Engineer: The target is a Trm112 family protein from a Thermoproteota archaeon. Where does the nanobody sit?

Analyst: Against an N-terminal helix and nearby loops, where hydrophobic side chains lie among charged ones. All structures and outcomes here are computed, so real binding may differ.

Engineer: The target sequence is: MVDLRRRLLDVLACPACHHHPLKLEVHFEEEVEWSGQRPTRPLCERYCALNGGPLPEDPEICVECMRRDVVAGSLVCERCGRRYGISEGVPDLLIS

The starting nanobody is: EVQLVESGGGQVETGGSLRLSCQASGSISSIDATAWFRQRPGKEREFVATILTKYGITTYGSSVKGRFTISRDNAKSTVYLQMNSLKPEDTAVYYCYARLYYDNSWGQGTQVTVSS

Folding the sequences together gives this model.
């Protein structure tokens, strides 16, 4: 199981300036099998990282979101400009 | 199915500290993130803090600016929110929230009241 699903961005914030949402740049992702029940409501509370904006009106898009795990990419804070790498599905959210 | 039970709320003076607990039970291996949200009087729920299950990565909302610390005790299946330097603006119902593989779970909330 890859750790970074797009849904996690709904509950992440910039470690430095605490801004939400972090923007996702995907370099490589893998397809995974969807085995859950089809959602009747959006699966996130406030931010859709697949669309990069508001929660979708049609929750079927969440099935597509859950079928795609991010393996490599970046999380970008648009407030402070910091970038956090994603390697092997793990976001590096440490402040050094 | 995951059940979340919050505890540790109460009344405290400005500048004081409290530690909230969120104990998870049920299918807890399906949790990939645990978070705290709060709802202040007359306001919408707002994000407070998150801890990711794998690697223990933590993030925080801007309103708590280094005053709160989220942590986890895996042996007790419990996530904590240590709240220091409390202000009257921190008065709210605090909710534990778990992100599951294809669902979410909310606790019932615990009241925190910070008096002047």
């Amino acid at each position: 199981m890859v750790d970074l699903r797009r849904r996690l961005l709904d509950v992440l914030a910039c470690p430095a300036c605490h801004h939400h949402p972090l923007k996702l740049e995907v370099h490589f992702e893998e397809e995974v099998e969807w085995s859950g029940q089809r959602p009747t409501r959006p699966l996130c509370e406030r931010y859709c990282a697949l669309n990069g904006g508001p929660l979708p009106e049609d929750p079927e898009i969440c099935v597509e979101c859950m079928r795609r795990d991010v393996v490599a990419g970046s999380l970008v804070c648009e407030r402070c400009g910091r970038r956090y790498g994603i390697s092997e599905g793990v976001p590096d959210l440490l402040i050094s | 199915e995951v059940q979340l039970v919050e505890s540790g709320g109460g009344q405290v003076e400005t500048g004081g500290s409290l530690r909230l607990s969120c104990q998870a039970s049920g299918s807890i291996s399906s949790i990939d993130a645990t978070a705290w949200f709060r709802q202040r009087p007359g306001k919408e729920r707002e994000f407070v803090a998150t801890i990711l299950t794998k690697y223990g990565i933590t993030t925080y909302g801007s309103s708590v600016k280094g005053r709160f610390t989220i942590s986890r005790d895996n042996a007790k299946s419990t996530v904590y929110l240590q709240m220091n330097s409390l202000k009257p603006e921190d008065t709210a119902v605090y909710y534990c929230y778990a992100r599951l593989y294809y669902d979410n779970s909310w606790g019932q909330g615990t009241q925190v009241t910070v008096s002047s």

Numbering is sequential along each chain. Changes are always to the nanobody, and the residues it touches are the target's. What about K54S, Y97F and Y102N?

Analyst: Lys54 has no steady partner, Tyr97 touches Val11 and Glu45, and Tyr102 lies against Trp34 and Gly36. The variant is a poorer predicted binder, so the start remains the incumbent. Ser54 grazes Met1, Phe97 keeps both partners, and Asn102 hydrogen-bonds to Trp34 but leaves Gly36. Losing that ring may matter.

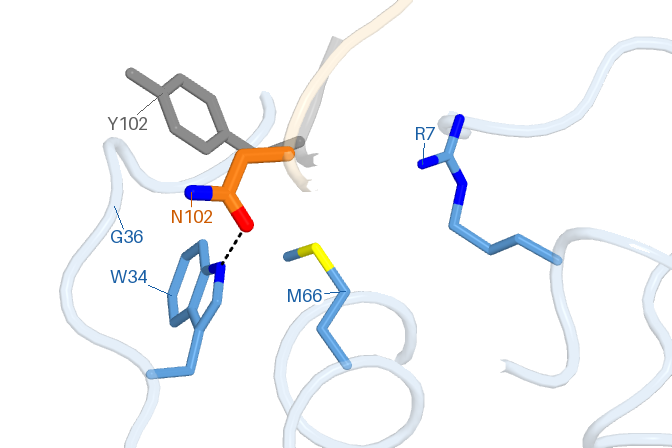
Y102N near target Trp34 and Gly36, with the old side chain gray, the new orange and target residues blue. Here and below, any dashes link polar atoms that lie close in one sampled model; only those that persist from model to model count as bonds in the text.

Engineer: And R99I?

Analyst: Arg99, in CDR3, forms a salt bridge with Asp10 and bonds to Arg7's backbone, close to that residue's positive charge. The change is predicted to boost binding and is carried forward. Ile99 nestles against Arg7, Leu8 and Val11. Hydrophobic contact and relief from repulsion probably outweigh the lost salt bridge.

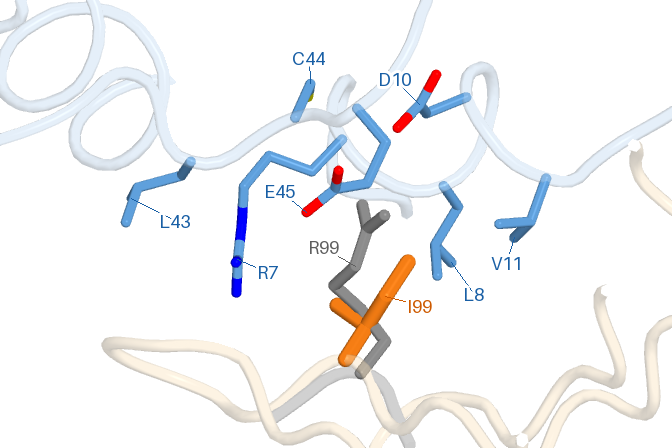
R99I beside target Arg7, Leu8, Asp10 and Val11.

Engineer: What about Y55G, I57L and Y102M?

Analyst: In CDR2, Tyr55 touches Val90, and Ile57 touches Pro91 and Leu93. Tyr102 now also hydrogen-bonds to Ser35. By the model, this variant is less likely to bind. Gly55 loses contact, Leu57 keeps only Leu93, and Met102 only Trp34, suggesting too little surface is covered.

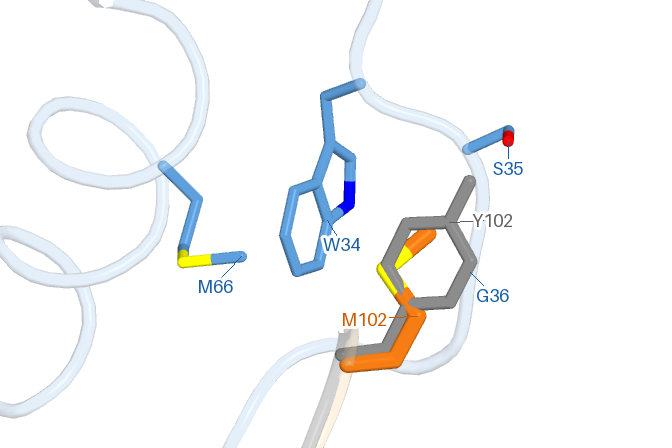
Y102M near target Trp34, Ser35 and Gly36.

Engineer: Y101W, D103E and N104E?

Analyst: Tyr101 touches Val2 and Arg5. Its backbone bonds to Arg5 and Arg7, Asp103's to Arg7, and Asn104 bonds to Leu43's backbone. The set is computed to be unfavorable. Trp101 reaches Trp34 and Met66 without those backbone bonds, while Glu103 keeps its own. Glu104 pairs with Arg7 and Arg41, but nearby Glu45 may repel it.

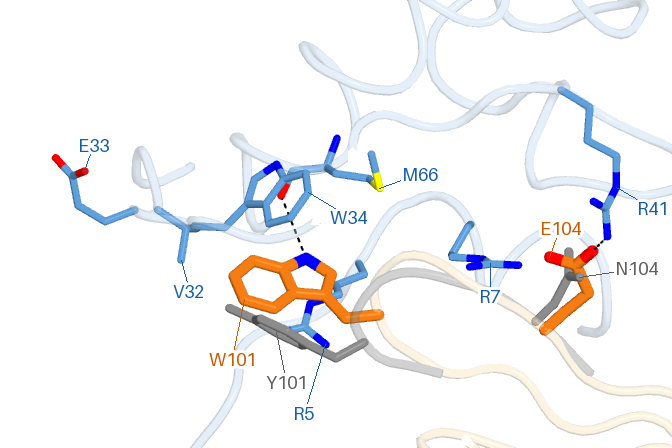
Y101W and N104E with target Arg5, Arg7, Trp34, Arg41 and Met66.

Engineer: How do K54G, T59H and Y101L fare?

Analyst: In the incumbent, Lys54 touches Met1 and bonds to Val2's backbone, Thr59 bonds to the backbone of Val11 and Ala13, and Tyr101 holds Val2, Arg5 and Arg7. This is a much poorer predicted binder. His59 reaches Leu12, Pro15 and Leu93, but Gly54 loses contact and Leu101 drops Val2 and the Arg5 bond. The grip on the target's N-terminus may suffer.

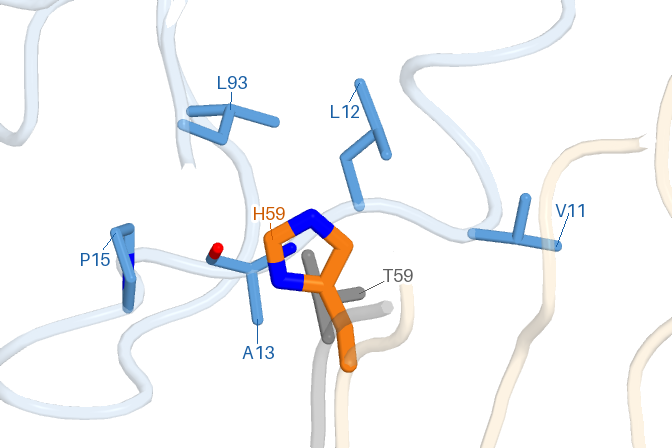
T59H among target Leu12, Ala13, Pro15 and Leu93.

Engineer: D32L, Y55K and T59A?

Analyst: Asp32, in CDR1, brushes Arg5 and Leu8, Tyr55 touches Val90, and Thr59 has its backbone partners. The result is a better predicted binder and becomes the incumbent. Leu32 rests against Arg5, Lys55 keeps Val90, and Ala59 meets Leu12 and Ala13. Thr59's hydrogen bonds look dispensable, though no single change can take the credit.

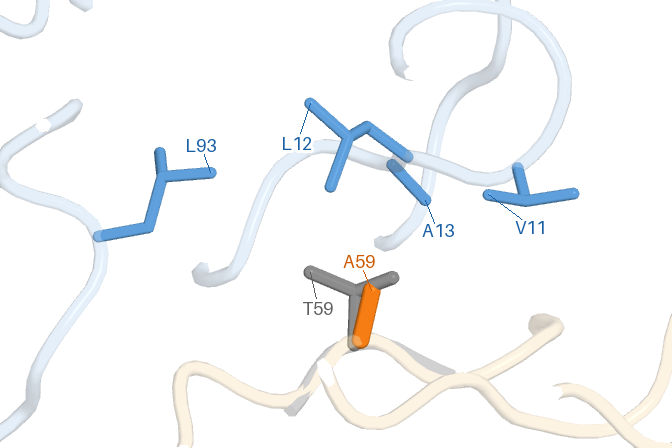
T59A beside target Val11, Leu12 and Ala13.

Engineer: What about T50W, L52I and G56L?

Analyst: Thr50 touches Val11 and bonds to its backbone, Leu52 meets Leu8 and Leu12, and Gly56 has no steady partner. These changes are predicted to diminish binding sharply. No reliable pose emerges, so new contacts are unknown. Tryptophan may not fit against the helix.

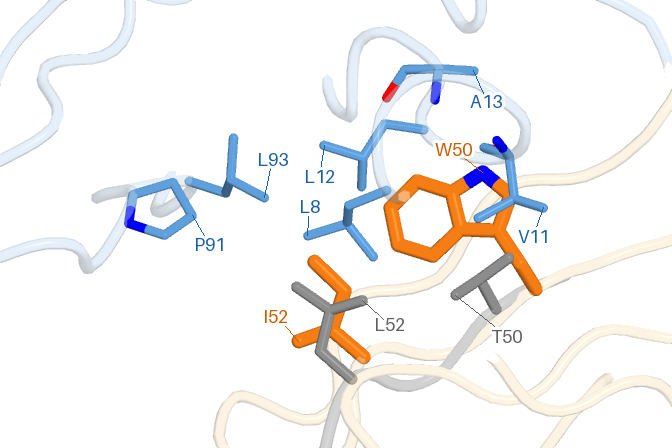
T50W and L52I near target Leu8, Val11 and Leu12.

Engineer: And T50I, K54F and K55M?

Analyst: Thr50 holds Val11, both lysines touch Val90, and Lys54 also contacts Met1 and Val2. By the model, the variant is far less likely to bind. Its placement is again uncertain. Both of these variants remove Thr50's hydroxyl, a possible but unproven cause.

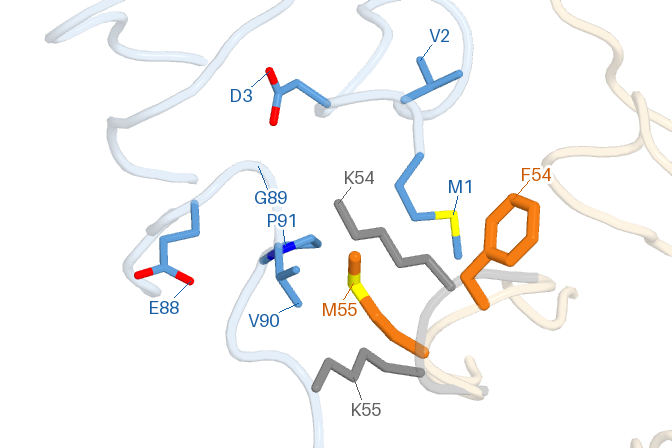
K54F and K55M overlaid on the incumbent's pose, near target Met1, Val2 and Val90.

Engineer: G56W, A59W and Y101D?

Analyst: Gly56 is free of the target, Ala59 touches Leu12 and Ala13, and Tyr101 holds Val2, Arg5 and Arg7. The combination is computed to be strongly unfavorable. Trp56 finds no partner, Trp59 adds Leu93, and Asp101 forms a salt bridge with Arg5. Binder Leu52 and Lys54 lose contacts, so the added bulk may displace CDR2.

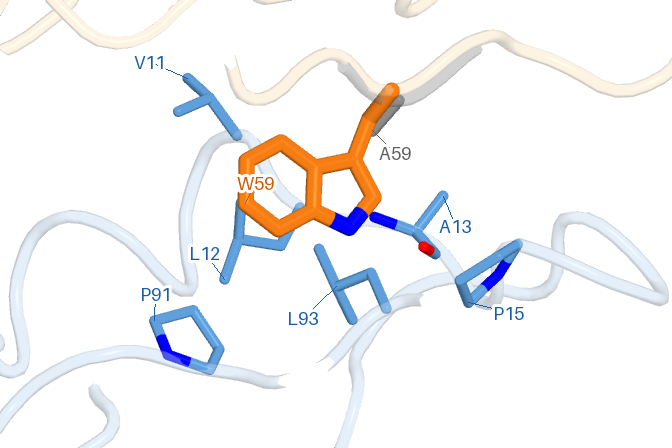
A59W beside target Leu12, Ala13 and Leu93.

Engineer: What about A59L, I99V and Y102W?

Analyst: Ala59 touches Leu12 and Ala13, Ile99 meets Arg7, Leu8 and Val11, and Tyr102 lies against Trp34 and Gly36. Together they are predicted to boost binding, giving a new incumbent. Leu59 reaches Leu12, Pro15 and Leu93, Val99 keeps Leu8 and Val11, and Trp102 spans Trp34 and Met66. Both hydrophobic patches are probably better filled.

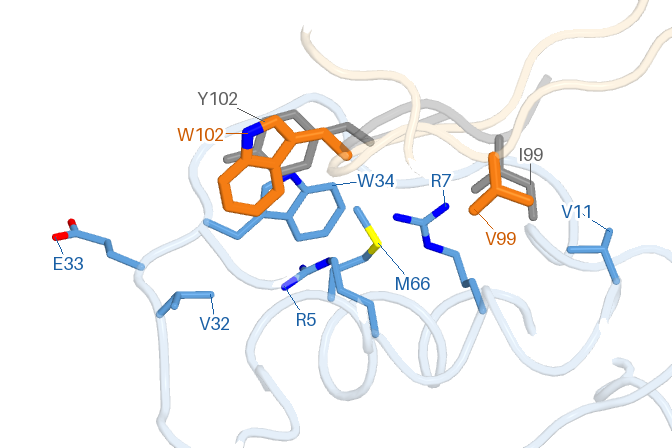
Y102W and I99V with target Val11, Trp34 and Met66.

Engineer: K54E alone?

Analyst: Lys54 now lies against Asp3 and Val90. Reversing its charge makes a far poorer predicted binder. Glu54 has no steady partner, and binder Leu32 and Lys55 lose Asp3 and Val90, respectively. Repulsion from Asp3 is a likely cause.

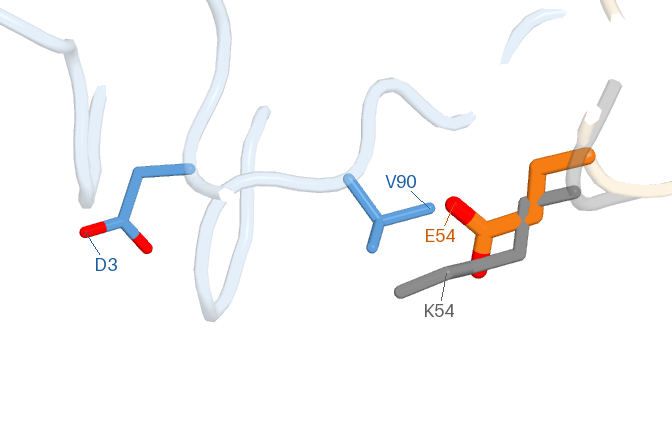
K54E near target Asp3 and Val90.

Engineer: And L59T?

Analyst: Leu59 sits among Leu12, Pro15 and Leu93. Restoring threonine is computed to be unfavorable. Thr59 touches only Ala13, probably leaving the hydrophobic patch underfilled. This isolates a benefit of leucine.

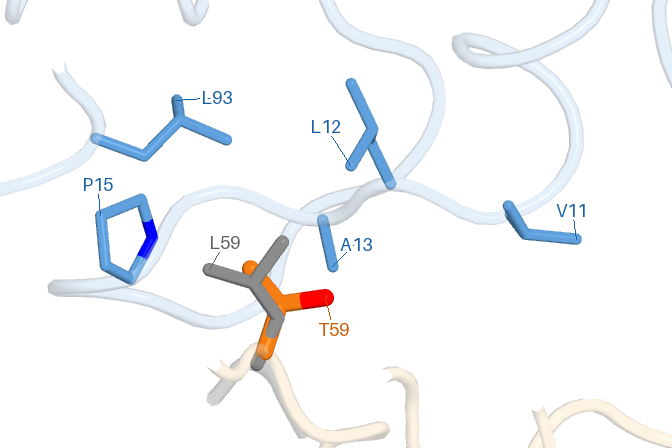
L59T among target Leu12, Ala13, Pro15 and Leu93.

Engineer: L52G, L100F and Y101N?

Analyst: Leu52 skims Leu8, Leu12, Pro91 and Leu93, and Leu100's backbone bonds to Arg7. Tyr101 engages Met1, Arg5, Arg7 and Asp69. The model makes this variant much less likely to bind. Gly52 and Phe100 lack steady contacts, and Asn101 keeps only a backbone bond to Arg5. CDR3 seems to lose its anchorage.

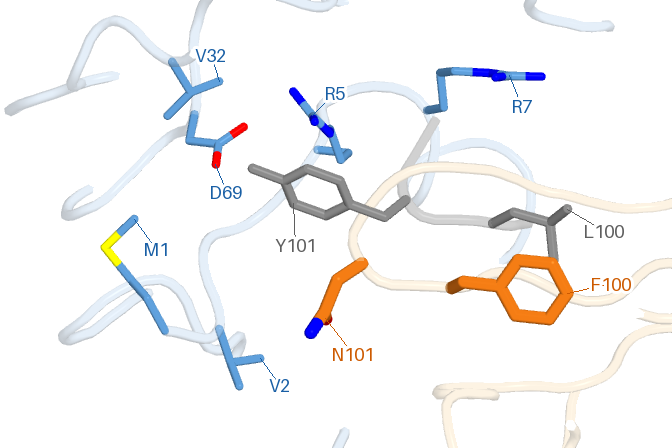
Y101N and L100F near target Met1, Arg5, Arg7 and Asp69.

Engineer: What about A33I, L59A and Y97F?

Analyst: Ala33 brushes Leu8 and Val11, Leu59 fills its patch, and Tyr97 touches Val11 and Glu45. Binding is predicted to diminish greatly. The pose is too uncertain to show why. Ala59 and Phe97 each allow a pose in earlier variants, so crowding by Ile33 is one suspect.

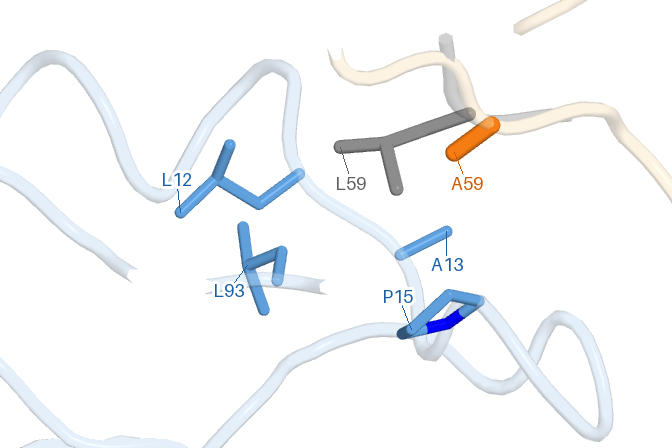
L59A overlaid on the incumbent's pose, near target Leu12, Pro15 and Leu93.

Engineer: L59Y alone?

Analyst: Leu59's partners are Leu12, Pro15 and Leu93. Tyrosine gives a much poorer predicted binder. It touches the same residues, so local contacts don't explain the drop. Binder Leu32 and Lys54 lose Asp3, and Ile57 loses Leu94, suggesting the ring shifts the nanobody.

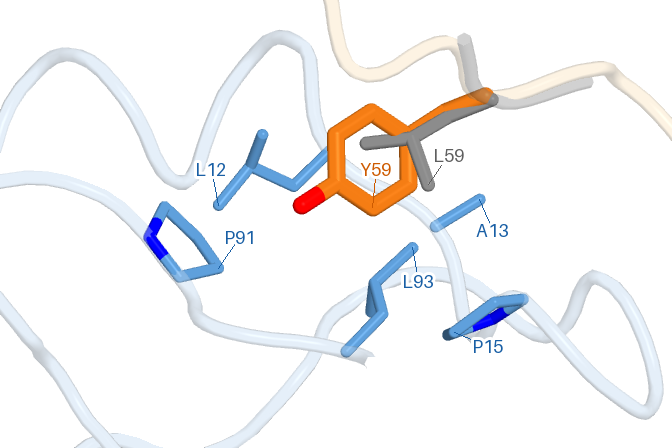
L59Y beside target Leu12, Pro15 and Leu93.

Engineer: And T50S, K54R and L59F?

Analyst: Thr50 holds Val11, Lys54 meets Asp3 and Val90, and Leu59 occupies its patch. The set is computed to be highly unfavorable. Ser50 preserves the Val11 contacts, Arg54 only grazes Met1 and Val2, and Phe59 trades Pro15 for Ala13. Ring bulk may again interfere, and positive charge alone may not suffice at position 54.

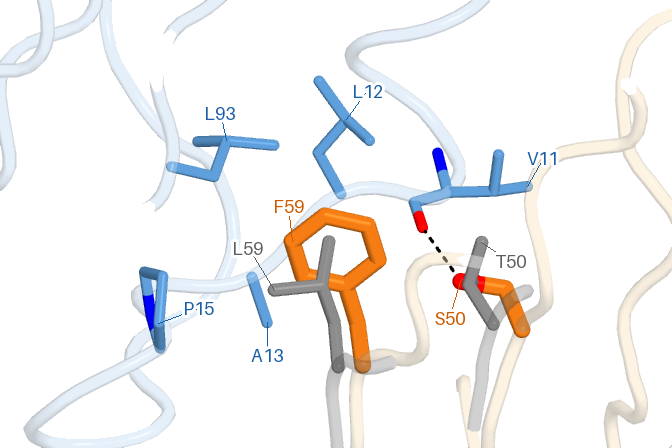
L59F and T50S near target Val11, Leu12, Ala13 and Leu93.

Engineer: Which design comes out best?

Analyst: The one carrying D32L, Y55K, T59L, R99V and Y102W, a far better predicted binder than the start, with a confidently modelled interface: EVQLVESGGGQVETGGSLRLSCQASGSISSILATAWFRQRPGKEREFVATILTKKGITLYGSSVKGRFTISRDNAKSTVYLQMNSLKPEDTAVYYCYAVLYWDNSWGQGTQVTVSS

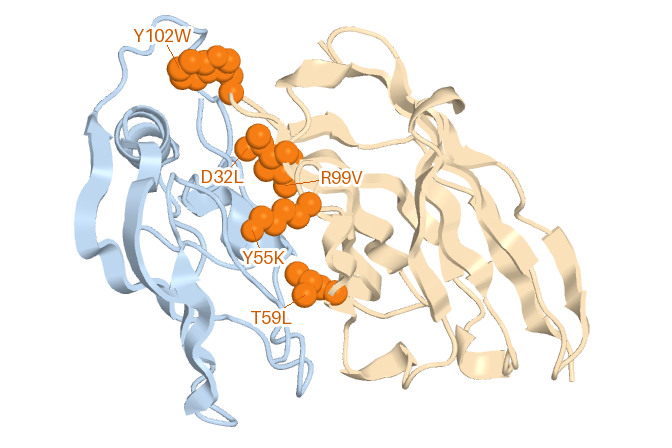
The final complex, with the target pale blue, the binder pale orange and side chains differing from the start as orange spheres.

Engineer: What does this target want from a binder?

Analyst: The predictions favor compact hydrophobic side chains: valine or isoleucine at binder position 99 against Leu8 and Val11, and leucine at 59 against Leu12, Pro15 and Leu93. Lys54 suits Asp3 and Val90. With less certainty, since they change only in groups, the predictions favor Thr50 bonding to Val11's backbone, Tyr101 beside Arg5 and Asp69, and a large aromatic at 102 against Trp34. CDR3's backbone bonds to Arg7 appear worth preserving.

They disfavor arginine at 99, negative charge at 54, rings at 59 and, tentatively, bulk at 50. New salt bridges or extra contacts do not guarantee better predicted binding.